The target is the hydrogenase maturation factor HypA from Sodalis: MHEAALTQGLVNILLKEAARHQVRSITLVRLKVGRMKAVEPQALVFCFGAFTEGTLAEGAELIIEPVPAVATCRGCGGDFEVIKFHFQCPRCQSRDVVLIQGDELYIESFDA

The starting design is a 75-residue minibinder: MRRVFFEGSAKEAQVELMRIEIVAFFRENGLEGLIEEFEKLFRRLEAEPDEDKVRELMREIYSIYYKIKAAVAEQ

Here is the predicted structure of the unmutated complex.
């Protein structure tokens, strides 16, 4: 299950950054998660709780902020929302499109 | 209470999360043959000093990956 692997990586990154700031405890973590990740929020929350046990982030609240997926069509220049990995412009049917947001996965901030 | 922002987030952290996501997907779906090719791309990201070029390359990598994901999901 890839949510567990992603969450372990996120927790490792979180704890490294907390150490740089000499933080004693973390009470809240804000994630930006792009819709292209197709991540189940409840699975992320569950794994986060498990991987933070015994760490300075134990018991911290995880807030998941979704980012809509948007692409630009190089065929007609228009922007459109990407649904279910459909990389085709709804106006001109071109597949020559580039994603301009929705691939995010990062920690925005934490409260200590 | 102190709020800490990930200012100047390390490129290494972003590449690590990308690697974890993509490699896990390939292993779970019998696409292990693609891992070596994507590792070449991850190394290019790690070696690139220009933040704008890093952002551009990351988006190219994700674009390829999402097309593969879409193809797998339609099977």
């Amino acid at each position: 299950m890839h949510e567990a692997a992603l969450t372990q990586g996120l927790v490792n990154i979180l704890l490294k950054e907390a150490a740089r700031h000499q933080v004693r405890s973390i009470t809240l973590v804000r994630l930006k998660v792009g819709r292209m990740k197709a991540v189940e929020p409840q699975a992320l929350v569950f794994c986060f709780g498990a991987f933070t046990e015994g760490t300075l982030a134990e018991g911290a609240e995880l807030i998941i902020e979704p980012v809509p997926a948007v692409a630009t069509c190089r065929g007609c220049g228009g922007d459109f929302e990407v649904i279910k990995f459909h990389f085709q412009c709804p106006r001109c049917q071109s597949r020559d499109v580039v994603l301009i947001q929705g691939d995010e996965l990062y920690i925005e901030s934490f409260d200590a | 209470m102190r709020r800490v922002f990930f200012e100047g987030s390390a490129k290494e952290a972003q590449v690590e999360l990308m690697r974890i996501e993509i490699v896990a997907f390939f292993r779970e779906n019998g696409l292990e043959g693609l891992i070596e090719e994507f590792e070449k791309l991850f190394r290019r990201l790690e070696a690139e000093p220009d933040e704008d070029k890093v952002r551009e390359l990351m988006r190219e990598i994700y674009s390829i990956y999402y097309k593969i994901k879409a193809a797998v999901a339609e099977q």

The site has three parts. The binder's first strand pairs with the target strand running from E108 to A112. Binder helix 1 lies against the target helix that carries A5, L6, G9, L10 and I13. Binder helix 3 sets Y62 and Y66 against a patch that includes target M36, K37, F87, L99 and D103.

All structures and binding outcomes here are computed predictions, not measurements. Each mutant is built on the best design so far, the incumbent, and is compared with it. Substitutions always refer to the binder.

## Mutant 1: F5→L

The binder is changed by F5→L, with no net effect on predicted binding. On the first strand, F5 rests against target S109, whereas leucine only grazes target E108 and S109. The ring's contact therefore seems to be worth little. The starting design remains the incumbent.

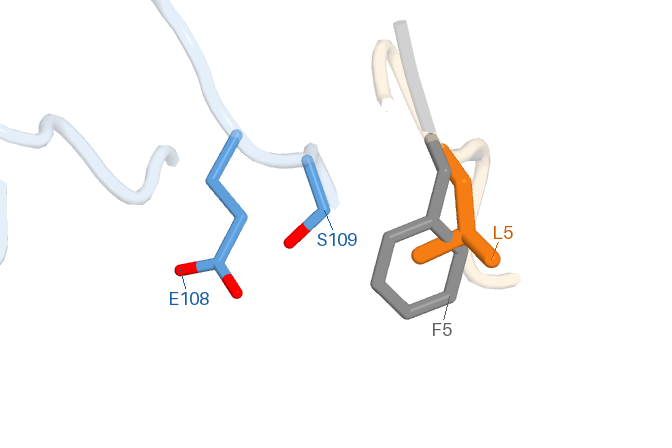
F5→L, with the old side chain in gray, the new one in orange, and target E108 and S109 in blue. In every panel, a dashed line is a polar contact in that particular model; the text follows the consensus of the predictions, so the two can differ.

## Mutant 2: V4→E + Y66→F + K67→W

V4→E + Y66→F + K67→W greatly weakens predicted binding. The mutant cannot be placed reliably on the target, so only the old contacts offer clues. V4 sits against target H21 and F110, a setting likely to disfavor a charge. Y66 hydrogen-bonds to target K37 through a hydroxyl that phenylalanine lacks, while K67 has no steady partner. The blame cannot be divided, and all three substitutions are dropped.

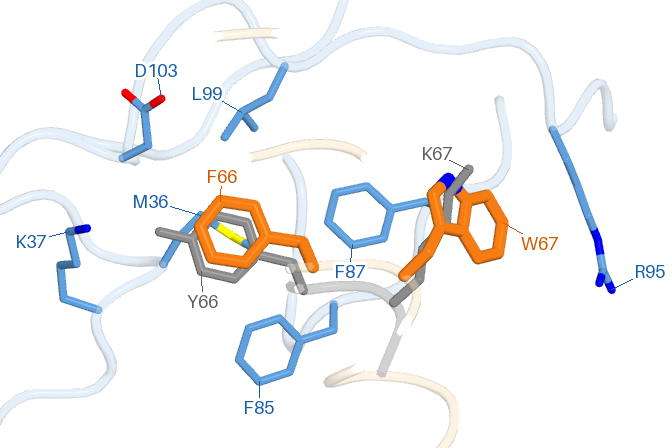
Y66→F and K67→W, with target M36, K37, F85, F87 and L99.

## Mutant 3: E28→L

Relative to the incumbent, E28→L gives an equivalent predicted binder. E28, in helix 1, hydrogen-bonds to the backbone of target M1 and H2, and leucine finds no lasting contact. Chain ends are often mobile, which may be why these bonds seem dispensable. The incumbent stays.

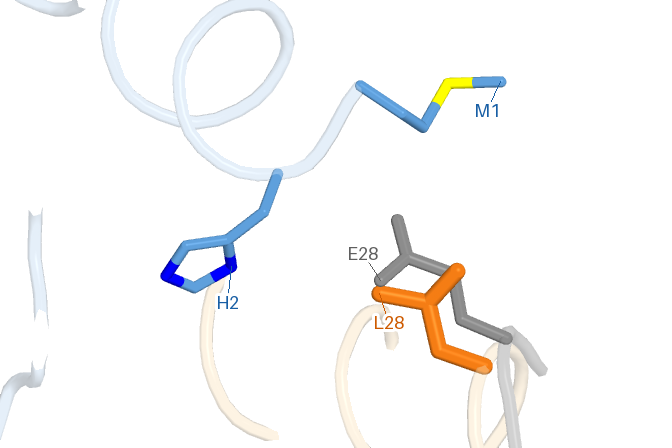
E28→L, with target M1 and H2.

## Mutant 4: I20→F

The prediction for I20→F is impaired binding. In helix 1, I20 fits against target A5 and L6, but phenylalanine meets target G9 instead. Binder S63 and K67 gain hydrogen bonds to the target backbone, and E28 loses one. The ring may be too bulky to preserve the fit between the helices, and isoleucine is retained.

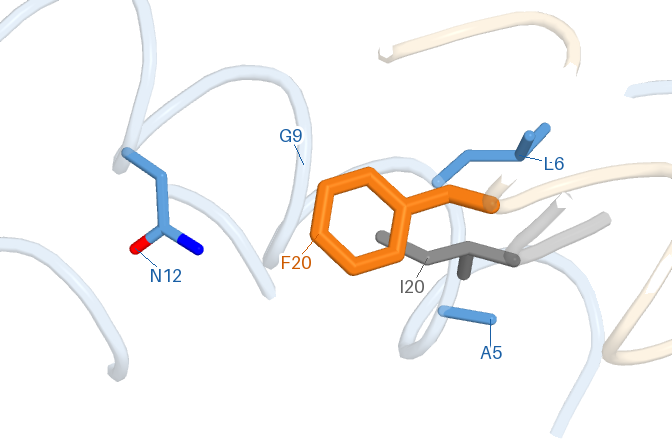
I20→F, with target A5, L6, G9 and N12.

## Mutant 5: R3→K + A13→I + K67→S

The binder is changed by R3→K + A13→I + K67→S, and a large predicted impairment follows. No dependable bound arrangement emerges. In the incumbent, R3 forms a salt bridge with target D111, and A13 touches target I13. Lysine keeps the charge with less reach, and a branched isoleucine might crowd the target helix, but the contacts do not settle the cause. None is kept.

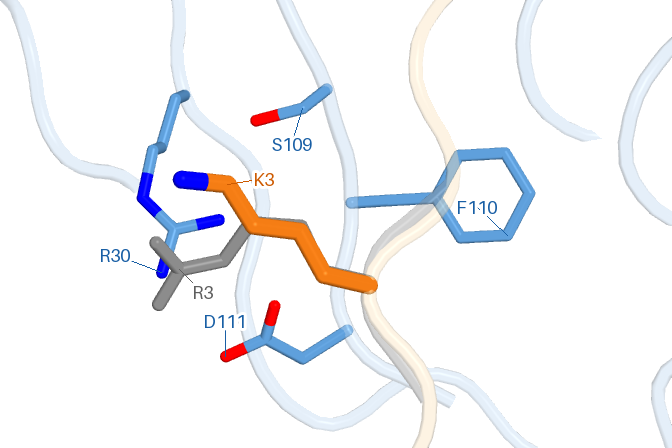
R3→K, with target R30, S109, F110 and D111.

## Mutant 6: R59→H

R59→H greatly improves predicted binding. From helix 3, arginine only brushes target L99, I100 and D103. Histidine settles against target L99 and I100 and hydrogen-bonds to both the I100 backbone and D103. Its compact ring, able to donate and accept hydrogen bonds, apparently suits this partly polar surface better than a long, flexible chain does. Although binder E28 loses its bond to target H2, this mutant becomes the incumbent.

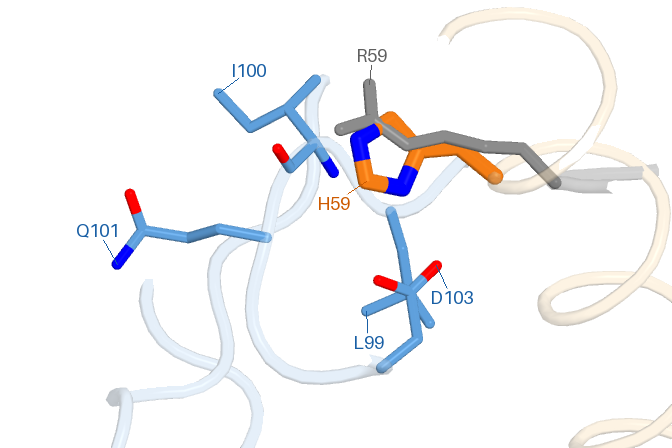
R59→H, with target L99, I100, Q101 and D103.

## Mutant 7: F5→L + E21→I + E60→Y

Relative to the incumbent, F5→L + E21→I + E60→Y makes a much poorer predicted binder. Its position on the target is uncertain. Two salt bridges become impossible: E21 in helix 1 with target K37, and E60 in helix 3 with target R74. Since F5→L alone is neutral in the starting design, replacing the glutamates is the likelier cause. The set is discarded.

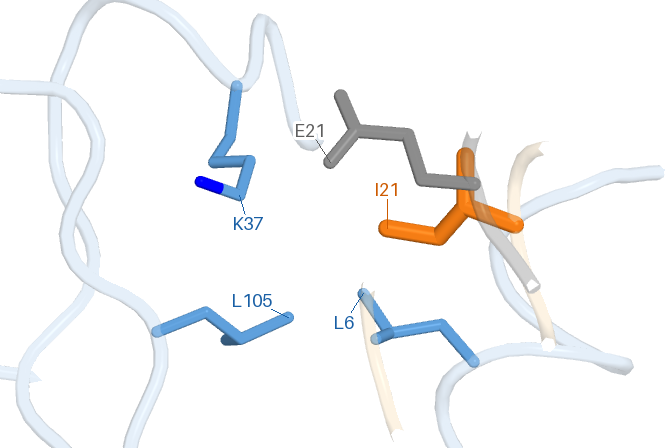
E21→I, with target L6, K37 and L105.

## Mutant 8: M1→R + F6→V

The computed result for M1→R + F6→V is essentially unaltered binding. Arginine trades methionine's contact with target D111 for faint ones with target T27 and A112. In the loop after the strand, valine loses target I13 but keeps target E17, I107 and F110, along with the backbone bond to E108. Position 6 seems not to require a ring. The incumbent is unchanged.

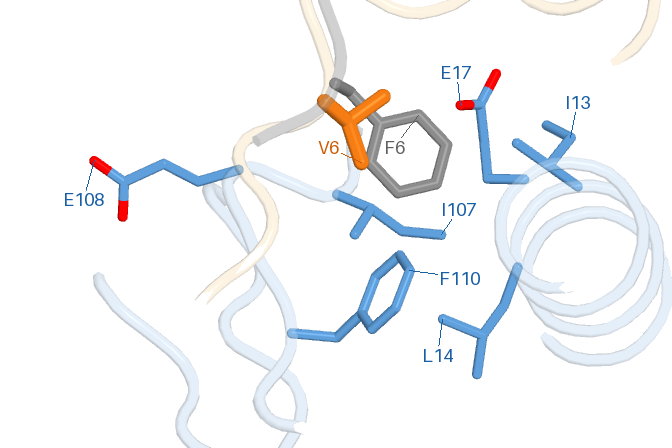
F6→V, with target I13, E17, I107, E108 and F110.

## Mutant 9: F6→L + A10→V + A13→Q

The binder is changed by F6→L + A10→V + A13→Q, and predicted binding is enhanced. L6 keeps the same partners as the valine in mutant 8. In helix 1, V10 reaches target Y106, where alanine has no steady contact. Q13 still touches target I13, adds target Y106 and I107, and hydrogen-bonds to the I107 backbone. This wider footprint plausibly outweighs the lost packing of binder E21 against target K37. All three substitutions enter the incumbent.

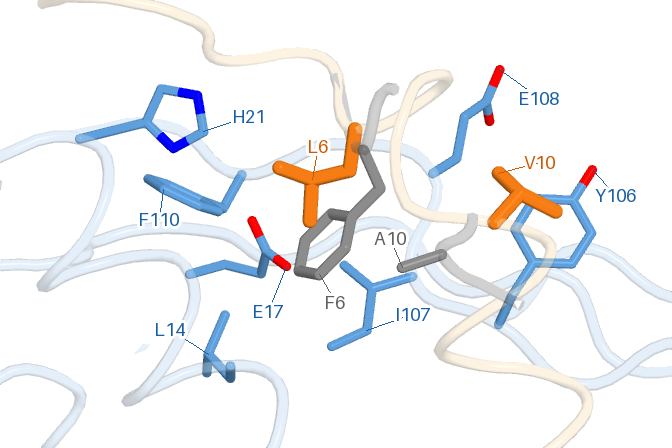
F6→L and A10→V, with target E17, Y106, I107 and F110.

## Mutant 10: S9→Y + E12→Y + Q13→M

S9→Y + E12→Y + Q13→M weakens predicted binding. Three polar links around the start of helix 1 disappear. Y9 leans on target E17 without serine's hydrogen bond, Y12 gives up the salt bridge to target R20, and M13 keeps glutamine's neighbors but cannot make its bond to the target I107 backbone. Nonpolar bulk seems a poor exchange here, and the set is dropped.

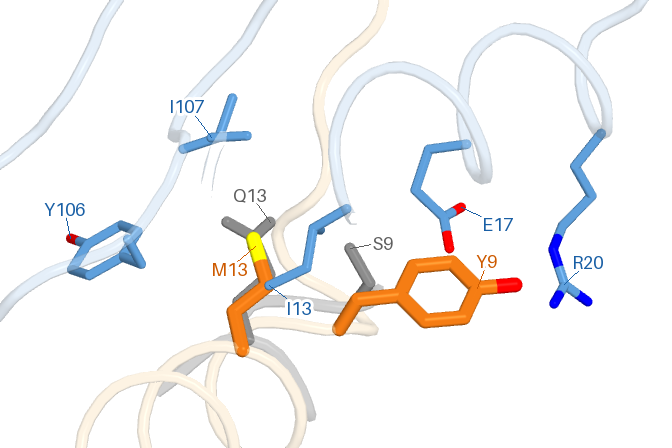
Q13→M and S9→Y, with target I13, E17, R20, Y106 and I107.

## Mutant 11: Q13→R

Compared with the incumbent, Q13→R yields a poorer predicted binder. Arginine retains target I13 but loses target Y106 and I107, backbone bond included, and brings its positive charge near target K16 and R20. Binder V10 and Q14 also leave Y106, and binder S9 loses its bond to target E17. This single substitution suggests that glutamine helps seat the whole start of the helix. Q13 stays.

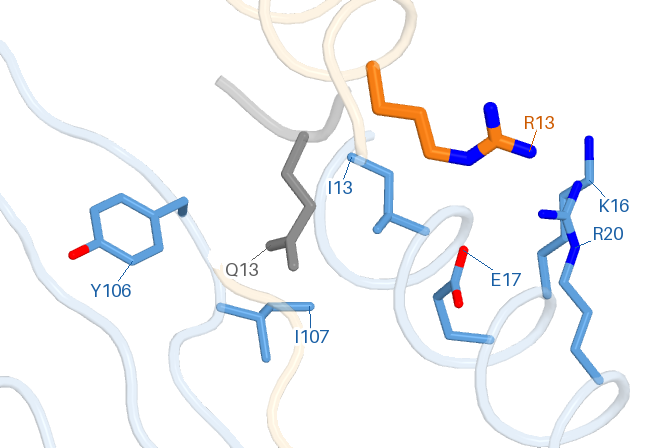
Q13→R, with target I13, K16, R20, Y106 and I107.

## Mutant 12: L6→R + E12→D

For L6→R + E12→D, the model returns impaired binding. Arginine abandons leucine's nonpolar contacts with target I107 and F110, loses the backbone bond to target E108, and ends up near the like charge of target R20. The shorter D12 no longer bridges to that arginine, and the strand pairing slips. Either substitution could be responsible, and neither is kept.

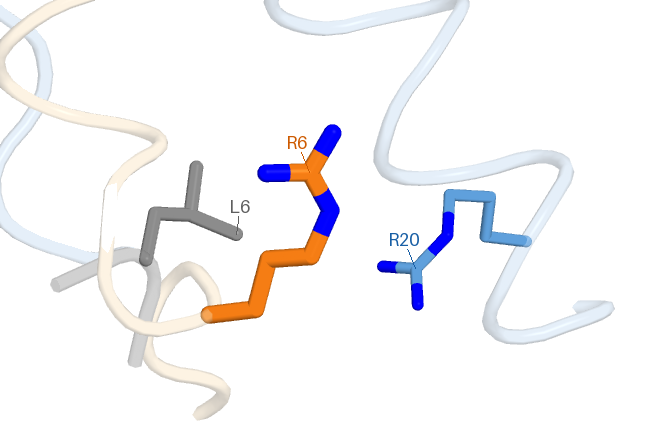
L6→R, with target R20 and the old binder laid onto the new pose.

## Mutant 13: M1→D

The binder is changed by M1→D, with no net effect on computed binding. Methionine lies against target D111, while aspartate just skims target A112. As in mutant 8, the first side chain appears to matter little. The incumbent keeps M1.

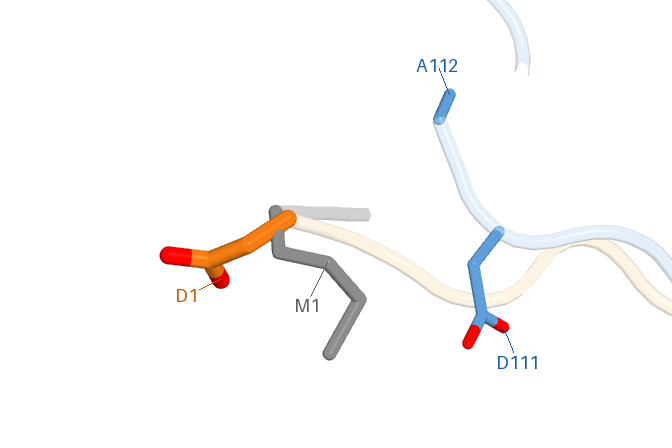
M1→D, with target D111 and A112.

## Mutant 14: E16→P + E28→Q

E16→P + E28→Q has no appreciable effect on predicted binding. E16 touches target I13 and E28 grazes target H2, but neither replacement holds a contact. Binder S9 and V10 lose interactions too, while Y66 regains a hydrogen bond to target K37. Proline usually strains a helix, and the contacts do not explain why it is tolerated. The incumbent stands.

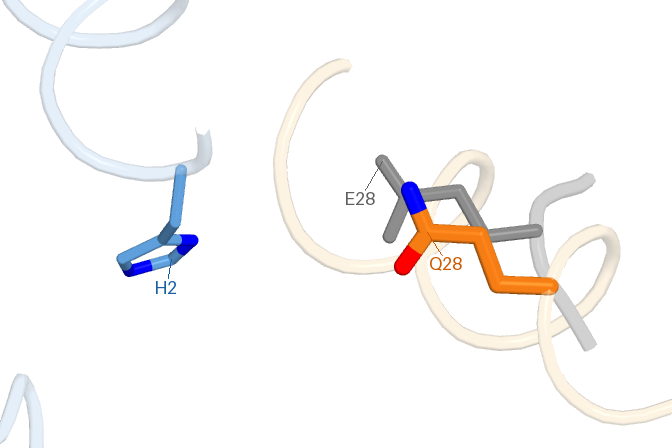
E28→Q, with target H2.

## Mutant 15: R2→H + R3→W + E12→L

Relative to the incumbent, R2→H + R3→W + E12→L makes a far poorer predicted binder. The strand slides by one residue: W3 takes V4's place against target H21 and F110, and binder M1 takes R2's backbone bond to target A112. The new histidine bonds to target R30 and D111, but the salt bridges from R3 to target D111 and from E12 to target R20 vanish. Both the slip and the lost charge pairs may contribute. The set is rejected.

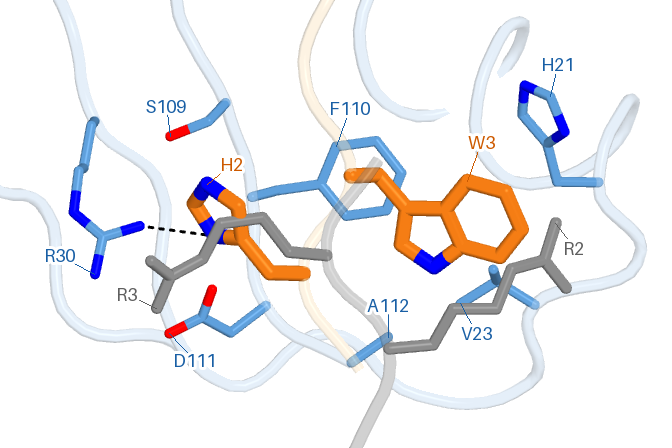
R3→W and R2→H, with target H21, R30, F110 and D111 and the old binder laid onto the new pose.

## Mutant 16: A24→L + S63→T

The prediction for A24→L + S63→T is improved binding. In helix 3, threonine preserves serine's hydrogen bond to the target L99 backbone and, with its extra methyl group, adds contact with target V98. In helix 1, L24 lightly touches target H2 and A5, where alanine has no steady partner. Binder Y66 also bonds to target K37 again. Small gains in fit probably add up, though neither substitution is tested alone. Both join the incumbent.

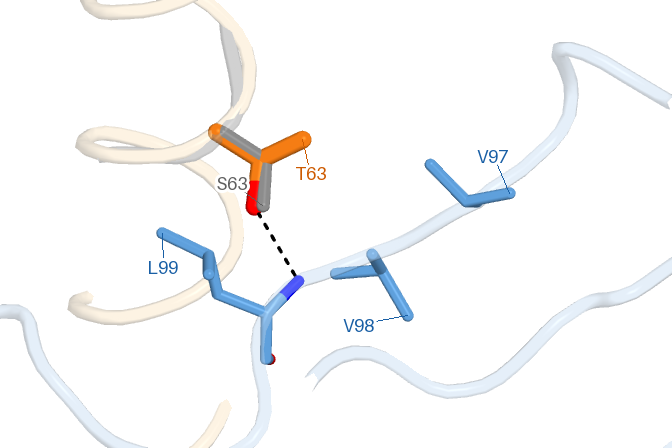
S63→T, with target V97, V98 and L99.

## Mutant 17: F5→D + L17→V + A70→K

The binder is changed by F5→D + L17→V + A70→K, and predicted binding stays about level. In helix 1, V17 keeps target L105 but no longer reaches target G9, L10 or I13. D5 scarcely meets the target strand, and K70 touches target F85 as alanine does. Binder R3 swaps its salt bridge for a hydrogen bond to target S109. The contacts leave unclear why the lost packing costs so little. Nothing is carried forward.

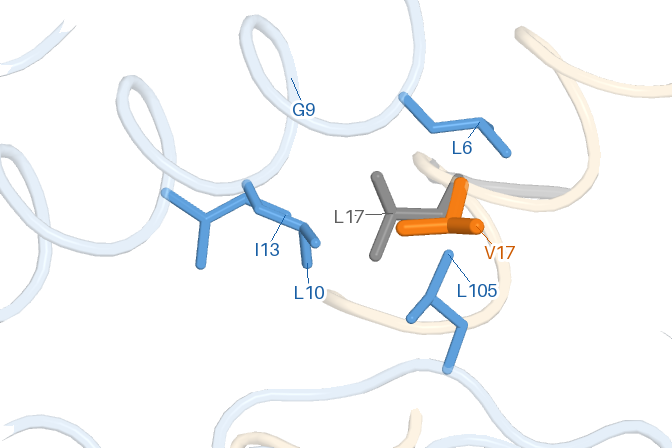
L17→V, with target G9, L10, I13 and L105.

## Mutant 18: R3→Y + L17→P + Y66→L

R3→Y + L17→P + Y66→L weakens predicted binding. The binder shifts, and Y3, like tryptophan earlier, moves onto target H21, V23 and F110. P17 forfeits leucine's packing and may distort helix 1. L66 keeps target M36 and F87 but loses target F85, L99 and the bond to K37. With all three parts of the interface disturbed, no single cause stands out. The incumbent holds.

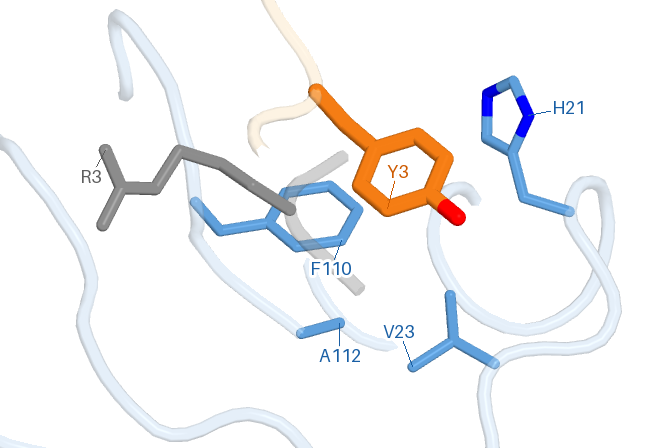
R3→Y, with target H21, V23, F110 and A112 and the old binder laid onto the new pose.

## The resulting design

The best design is mutant 16, which carries F6→L + A10→V + A13→Q + A24→L + R59→H + S63→T. Its interface is confidently modelled, and it is predicted to bind far better than the starting design.

Its sequence is: MRRVFLEGSVKEQQVELMRIEIVLFFRENGLEGLIEEFEKLFRRLEAEPDEDKVRELMHEIYTIYYKIKAAVAEQ

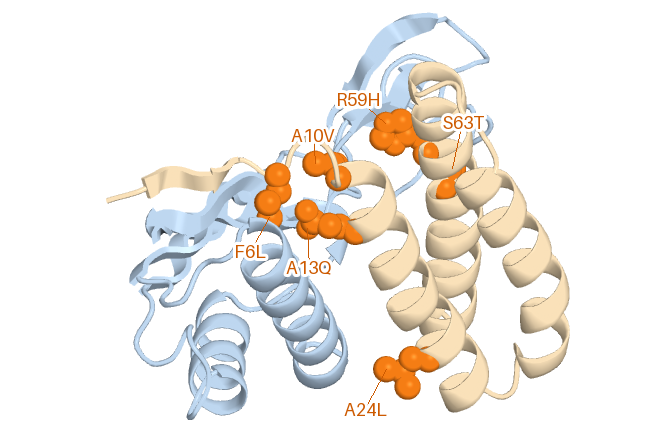
The final complex, with the target in pale blue, the binder in pale orange and the side chains that differ from the start as orange spheres.

Against HypA, the predictions favor side chains that pack while also hydrogen-bonding to the target backbone. The clearest cases are binder H59 at target I100 and binder Q13 at target I107, and T63 follows the same pattern at target L99. Around them, the favored binder has modest nonpolar residues at positions 4, 6, 10, 17 and 20, tyrosines at 62 and 66 beside target K37, and R3, E12 and E21 facing opposite charges. Most of these supporting preferences rest on modelled contacts or combined substitutions, so they are less certain. Binder positions 1, 5 and 28 appear tolerant.

The predictions argue against phenylalanine at binder position 20 and arginine at 13 or 59. More tentatively, they disfavor a charge at 4 or 6, removing the glutamates that pair with basic target residues, and a large aromatic residue at 3, which accompanies a slip in the strand pairing both times it is tried.